Nanobody design against an anti-sigma factor antagonist

The starting design is a nanobody (VHH) of 116 residues that has no reliably predicted position on its target, an anti-sigma factor antagonist from Bdellovibrionales. All structures here, and the binding outcomes drawn from them, are computed rather than measured.

Target sequence, possibly a single domain: MTKNIGIKIEDNGKAKVVSIEGLLDAPMASAVHERLYDVLEGDTSTLIFNLENLEYISSAGLRVLLYSAQKMQAKKGKTALCKLPKNVQRVLDISGLNTVFTIYPDVSEAIAAMA

Starting nanobody: QVQLQESGGGLVQPGGSLRLSCAASGDISRFDEMGWYRQSPGKQRELVATISRGGGTFHVYSVKGRFTISRENAKNAWYLQMNSLKPEDTGVYYCHADLNIVTFSWGQGTQVTVSS

Residues are numbered sequentially along each chain, not by an antibody scheme. Each candidate is made from, and compared with, the best design so far, called the template. All edits are to the nanobody.

1. The edit F58→I replaces an aromatic ring in CDR2, as yet without assignable contacts, with a branched aliphatic chain. Predicted affinity is lower. Neither design has a dependable pose, so contacts cannot explain the difference.

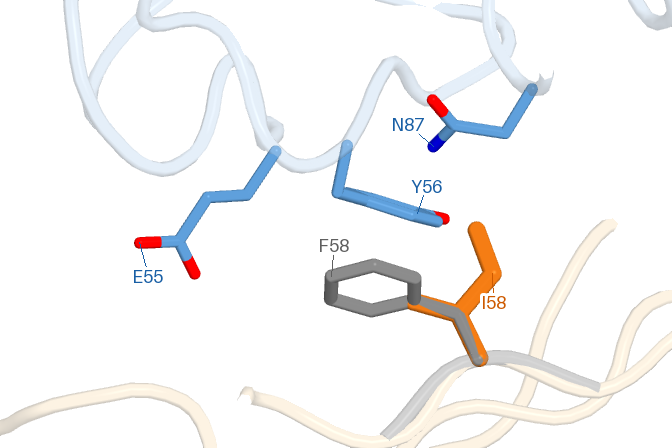
F58→I near target E55, Y56 and N87, with the old binder laid onto the new pose; in close-ups the old side chain is gray, the new one orange and target residues blue. Here and below, any dashes link polar atoms that lie close in one sampled model; the text goes by what most predictions agree on, which may be fewer bonds.

2. E33→D shortens an acid in CDR1, and D98→S removes one from CDR3; neither old residue has defined contacts. The candidate outperforms the start in silico and becomes the template. A credible pose now appears, with D33 lying against target S59 and hydrogen-bonding to the backbone of S59 and A60, while S98 grazes target A26 and A60. A short carboxylate is well suited to backbone NH groups at the start of a helix, though the two edits cannot be credited separately.

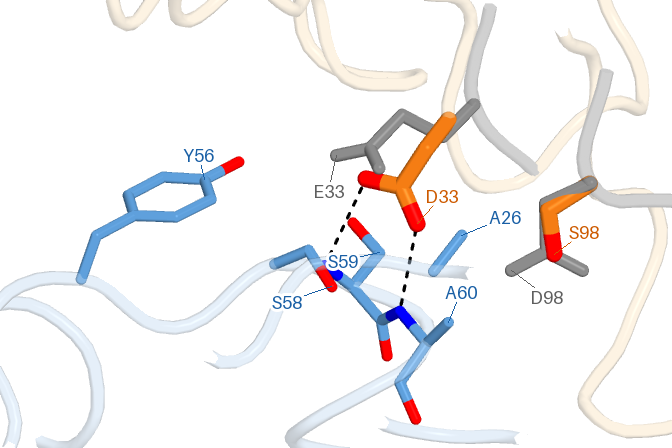
E33→D and D98→S with target A26, Y56, S58, S59 and A60.

3. T50→G removes a CDR2 side chain that hydrogen-bonds to target Y56, and L99→Q alters a CDR3 residue with no persistent contact. By the model, the candidate is less likely to bind. Its placement becomes uncertain, plausibly through loss of the threonine hydroxyl, although Q99 may contribute.

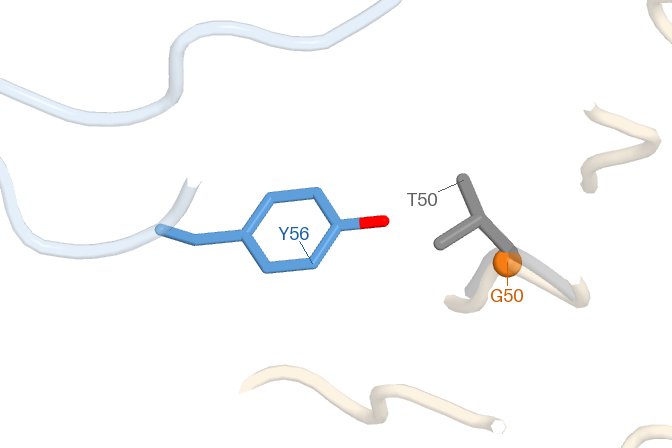
T50→G beside target Y56.

4. D32→E lengthens a CDR1 acid that forms a salt bridge with target R63, rests on target S59 and makes a backbone hydrogen bond to it. Predicted affinity falls, and no reliable pose remains. Since the charge is unchanged, side-chain length probably matters here.

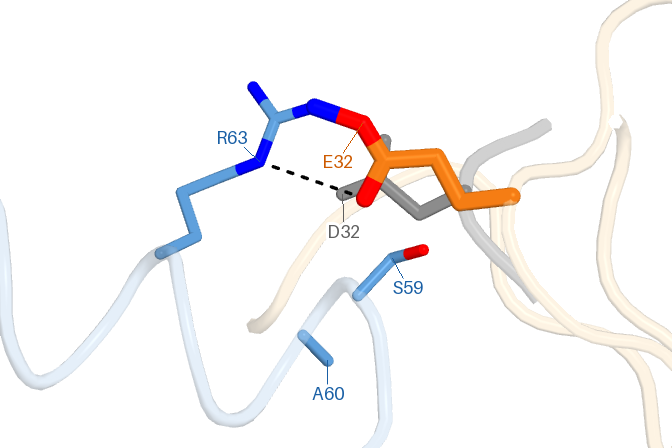
D32→E with target S59, A60 and R63.

5. F58→Q puts a polar amide in place of the ring that lies against target L23 and Y56. The candidate underperforms by a wide margin in silico and has no settled pose. Glutamine is probably a poor cover for this nonpolar patch.

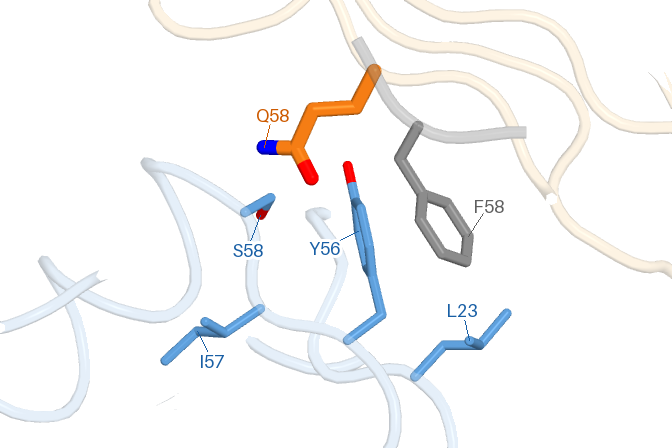
F58→Q with target L23, Y56, I57 and S58.

6. D32→T removes the acid that meets target S59 and R63, while I101→K charges a CDR3 residue nestled against target H33, R63, V64 and Y67. Predicted affinity is much lower, and the pose is no longer dependable. Either the lost salt bridge or a positive charge beside R63 could be responsible.

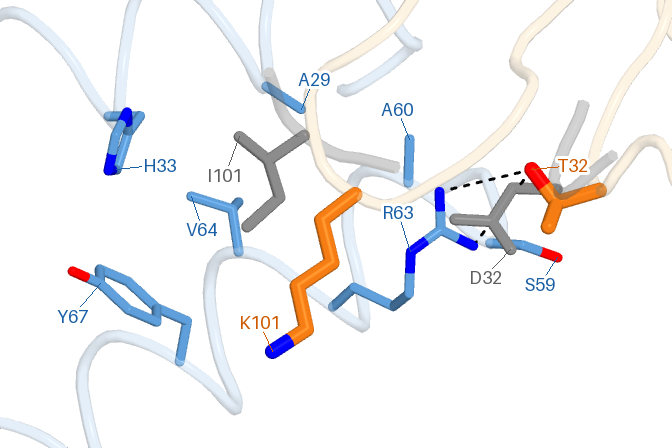
D32→T and I101→K with target H33, S59, R63, V64 and Y67.

7. I101→D, made alone, offers a negative charge to the same target residues, H33, R63, V64 and Y67. The model finds this candidate far less likely to bind and cannot place it with confidence. Despite the nearby arginine, the site appears to need nonpolar packing, and burying a carboxylate is costly.

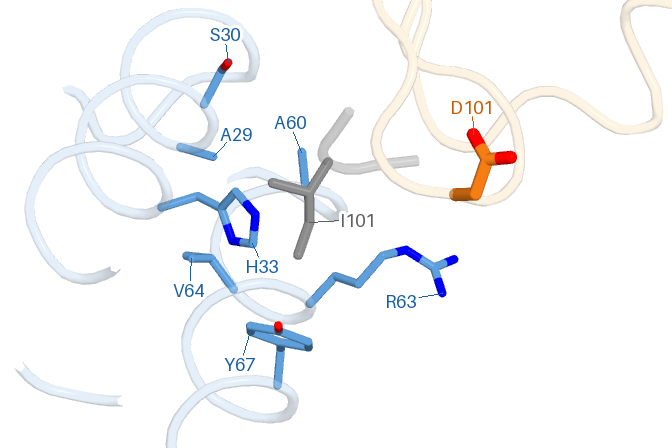
I101→D, laid onto the earlier design's pose, with target H33, R63, V64 and Y67.

8. D33→N neutralizes the acid bonded to the backbone of target S59 and A60, and F104→Y adds a hydroxyl to a CDR3 ring that only brushes target S30. Predicted affinity drops sharply, with no convincing pose. An amide should accept backbone hydrogen bonds less strongly than a carboxylate, but the tyrosine may share the blame.

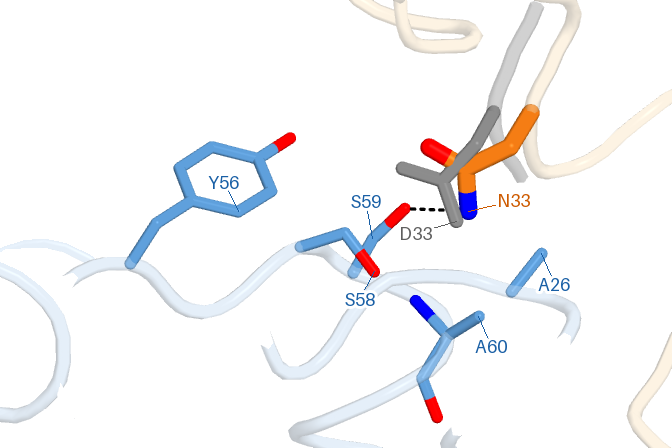
D33→N with target A26, Y56, S58, S59 and A60.

9. F58→Y adds a hydroxyl to the ring resting on target L23 and Y56. Predicted affinity is higher, and the edit enters the template. Y58 covers the same residues, consistent with a preference for an aromatic ring over isoleucine or glutamine. The contacts do not show what the hydroxyl adds.

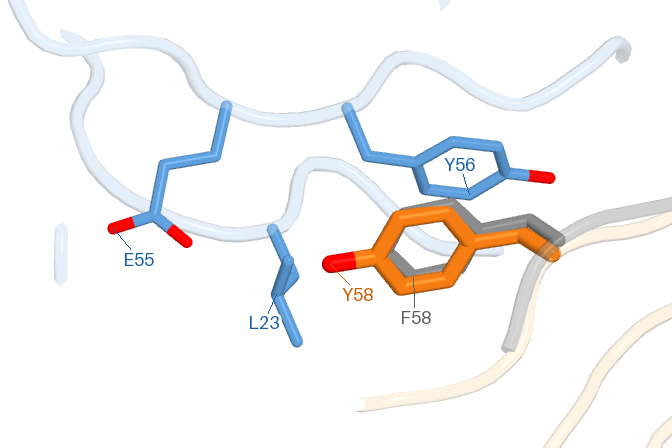
F58→Y with target L23, E55 and Y56.

10. D32→E is applied to the Y58 template, where the aspartate leans on target S59 and pairs with R63. The candidate falls far behind in silico and lacks a reliable pose. Tyrosine at 58 evidently does not make up for the longer acid.

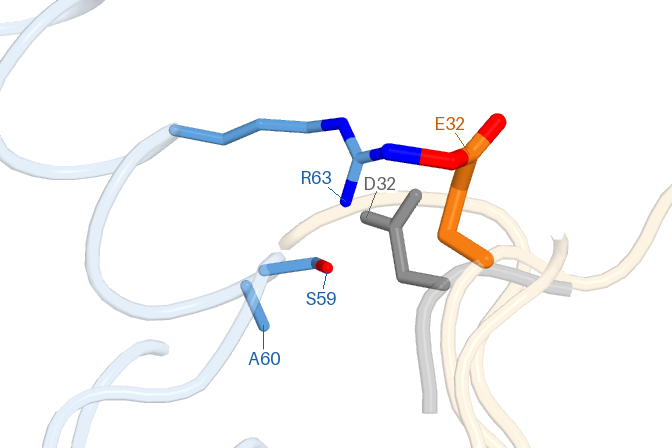
D32→E with target S59, A60 and R63.

11. F104→M exchanges the ring that skims target S30 for a flexible nonpolar chain. By the model, this candidate is more likely to bind, and it becomes the template. M104 settles against target A26 and S30, and nanobody D32 regains its backbone hydrogen bond to S59. Methionine probably follows this helix surface more closely than a rigid ring can.

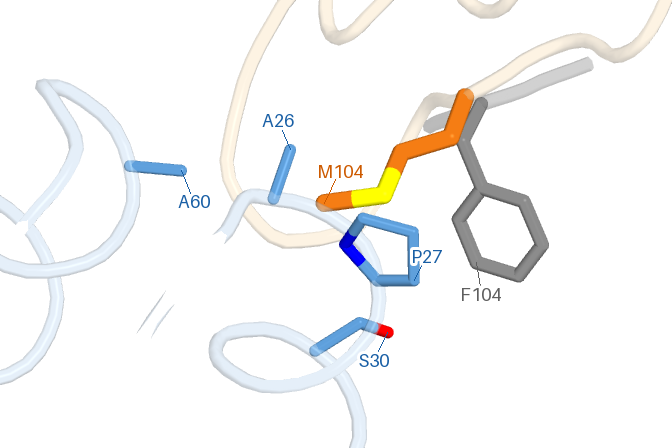
F104→M with target A26, P27, S30 and A60.

12. S98→D and N100→D add two acids to CDR3, where S98 lightly touches target A26 and A60 and N100 has no lasting partner. Predicted affinity is far lower, and the pose becomes uncertain. The alanines offer nothing to offset a charge at 98, though the effect of D100 is not separated.

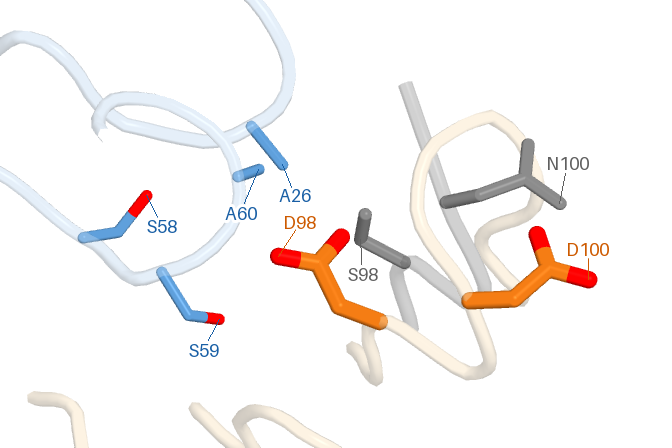
S98→D and N100→D with target A26, S58, S59 and A60.

13. D32→E is paired with S98→D, altering the contacts with target S59 and R63 and the light touch on A26 and A60. The candidate underperforms heavily in silico, without a dependable pose. E32 has been unfavorable alone, so this result says little about D98.

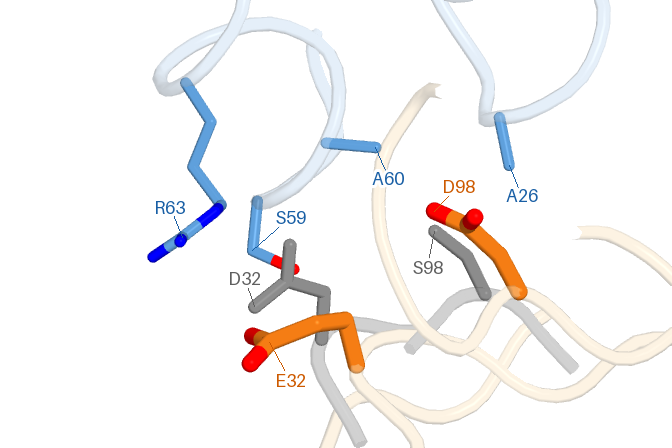
D32→E and S98→D with target A26, S59, A60 and R63.

14. D32→E is combined with N100→D; the old aspartate engages target S59 and R63, and the asparagine has no regular contact. The model rates binding as much less likely. A pose survives, in which E32 still pairs with R63 and D100 finds no steady partner. However, E32 no longer meets S59, and nanobody D33 loses its bond to the S59 backbone. The salt bridge alone thus seems insufficient without a close fit at S59.

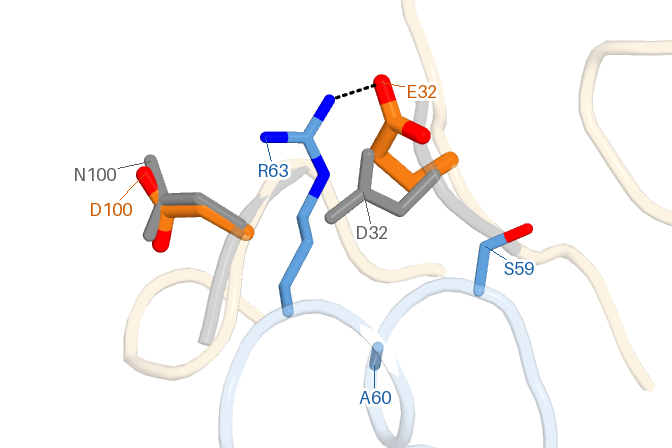
D32→E and N100→D with target S59, A60 and R63.

15. M34→Y changes a CDR1 residue with no stable target contact, and V102→G trims a CDR3 residue that grazes target H33. Predicted affinity rises, and both edits are carried forward. Y34 remains without a partner and G102 brushes target S30, but the interface shifts around them. Nanobody D33 gains a hydrogen bond to S59, L47 meets Y56, M104 reaches P27, and R53 no longer sits close to the like-charged target R63. The backbone bonds linking D32 to S59 and D33 to A60 are lost. The benefit is probably indirect and cannot be assigned to either edit.

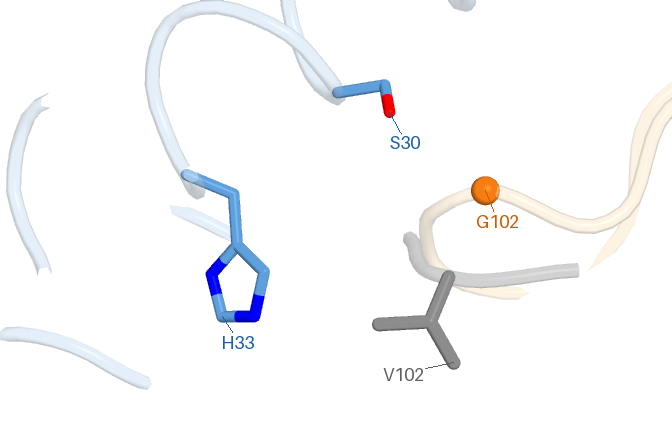
V102→G with target S30 and H33.

16. S98→T adds a methyl group to the serine that just reaches target A26. The candidate underperforms the template in silico. T98 presses more fully against A26, so added contact is not necessarily a gain; there may be little room for a branched side chain.

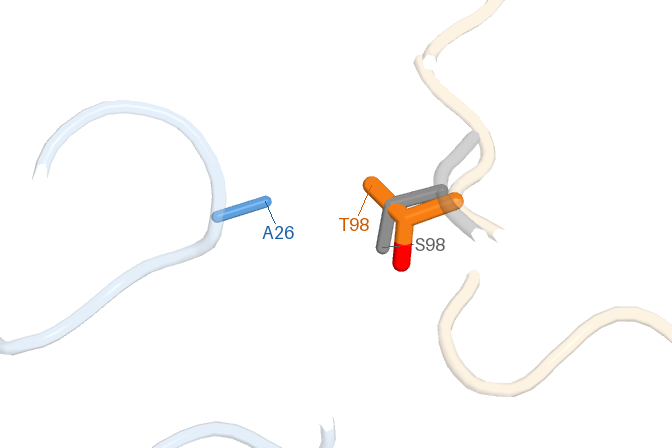
S98→T beside target A26.

17. H96→K replaces a CDR3 histidine in slight contact with target A26 and P27. Predicted affinity is much lower, and no trustworthy pose is found. So light a contact hardly explains the loss, though a full charge may be unwelcome beside these nonpolar residues.

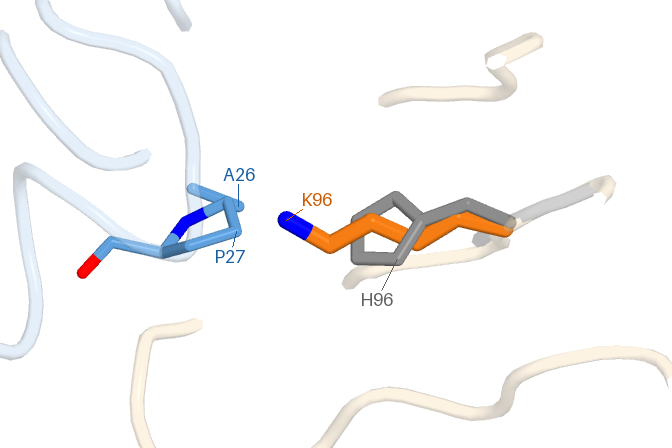
H96→K, laid onto the earlier design's pose, with target A26 and P27.

18. I101→M substitutes an unbranched nonpolar chain for the isoleucine lying against target H33, R63 and V64. By the model, the candidate is far less likely to bind. M101 keeps these neighbors and adds Y67, so the contacts do not account for the result. Isoleucine's compact, less flexible shape may matter as much as its hydrophobicity.

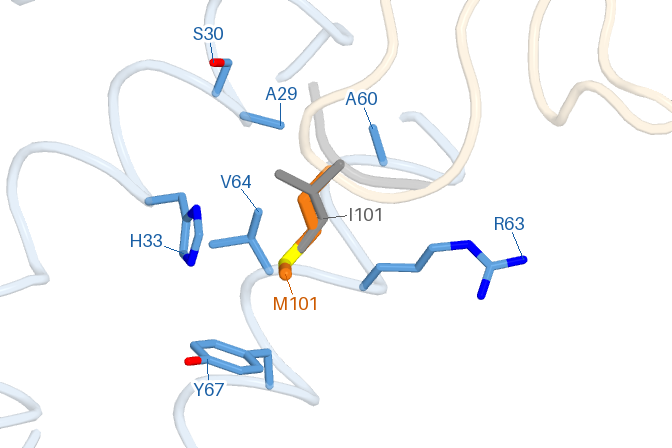
I101→M with target H33, R63, V64 and Y67.

The best design overall is candidate 15, which carries E33→D, M34→Y, F58→Y, D98→S, V102→G and F104→M. Its interface is confidently modelled, and its predicted affinity is far higher than that of the start.

Final nanobody: QVQLQESGGGLVQPGGSLRLSCAASGDISRFDDYGWYRQSPGKQRELVATISRGGGTYHVYSVKGRFTISRENAKNAWYLQMNSLKPEDTGVYYCHASLNIGTMSWGQGTQVTVSS

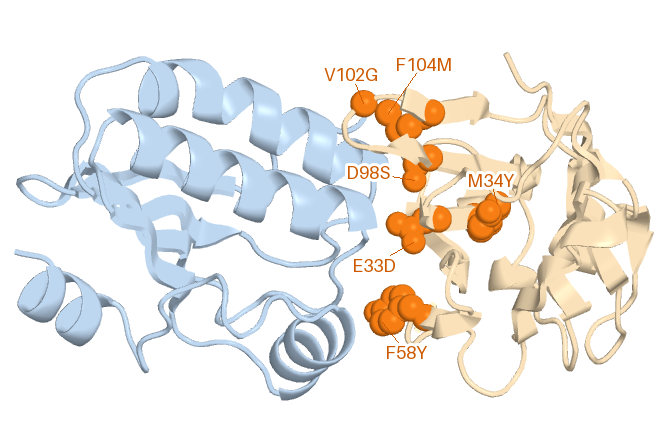
The whole final complex, with the target pale blue, the nanobody pale orange and side chains that differ from the start as orange spheres.

Against this target, the predictions favor short acids in CDR1 combined with well-fitted nonpolar contacts. Nanobody D32 pairs with target R63 while resting on S59, and D33 hydrogen-bonds to S59, including its backbone. An aromatic residue at 58, preferably tyrosine, covers target L23 and Y56 alongside L47, while T50 hydrogen-bonds to Y56. In CDR3, isoleucine at 101 fits against target H33, R63 and V64, and methionine at 104 against A26 and P27. The framework also contributes, although these positions are untested: Y37 hydrogen-bonds to target D25, and both Y37 and W106 lie on P27.

The predictions disfavor glutamate at 32, non-aromatic residues at 58, lysine at 96, threonine in place of serine at 98, and aspartate or methionine at 101. With less certainty, because they appear only in paired edits, they also argue against removing the acid at 32 or 33, losing T50, or adding charge at 98 or 100.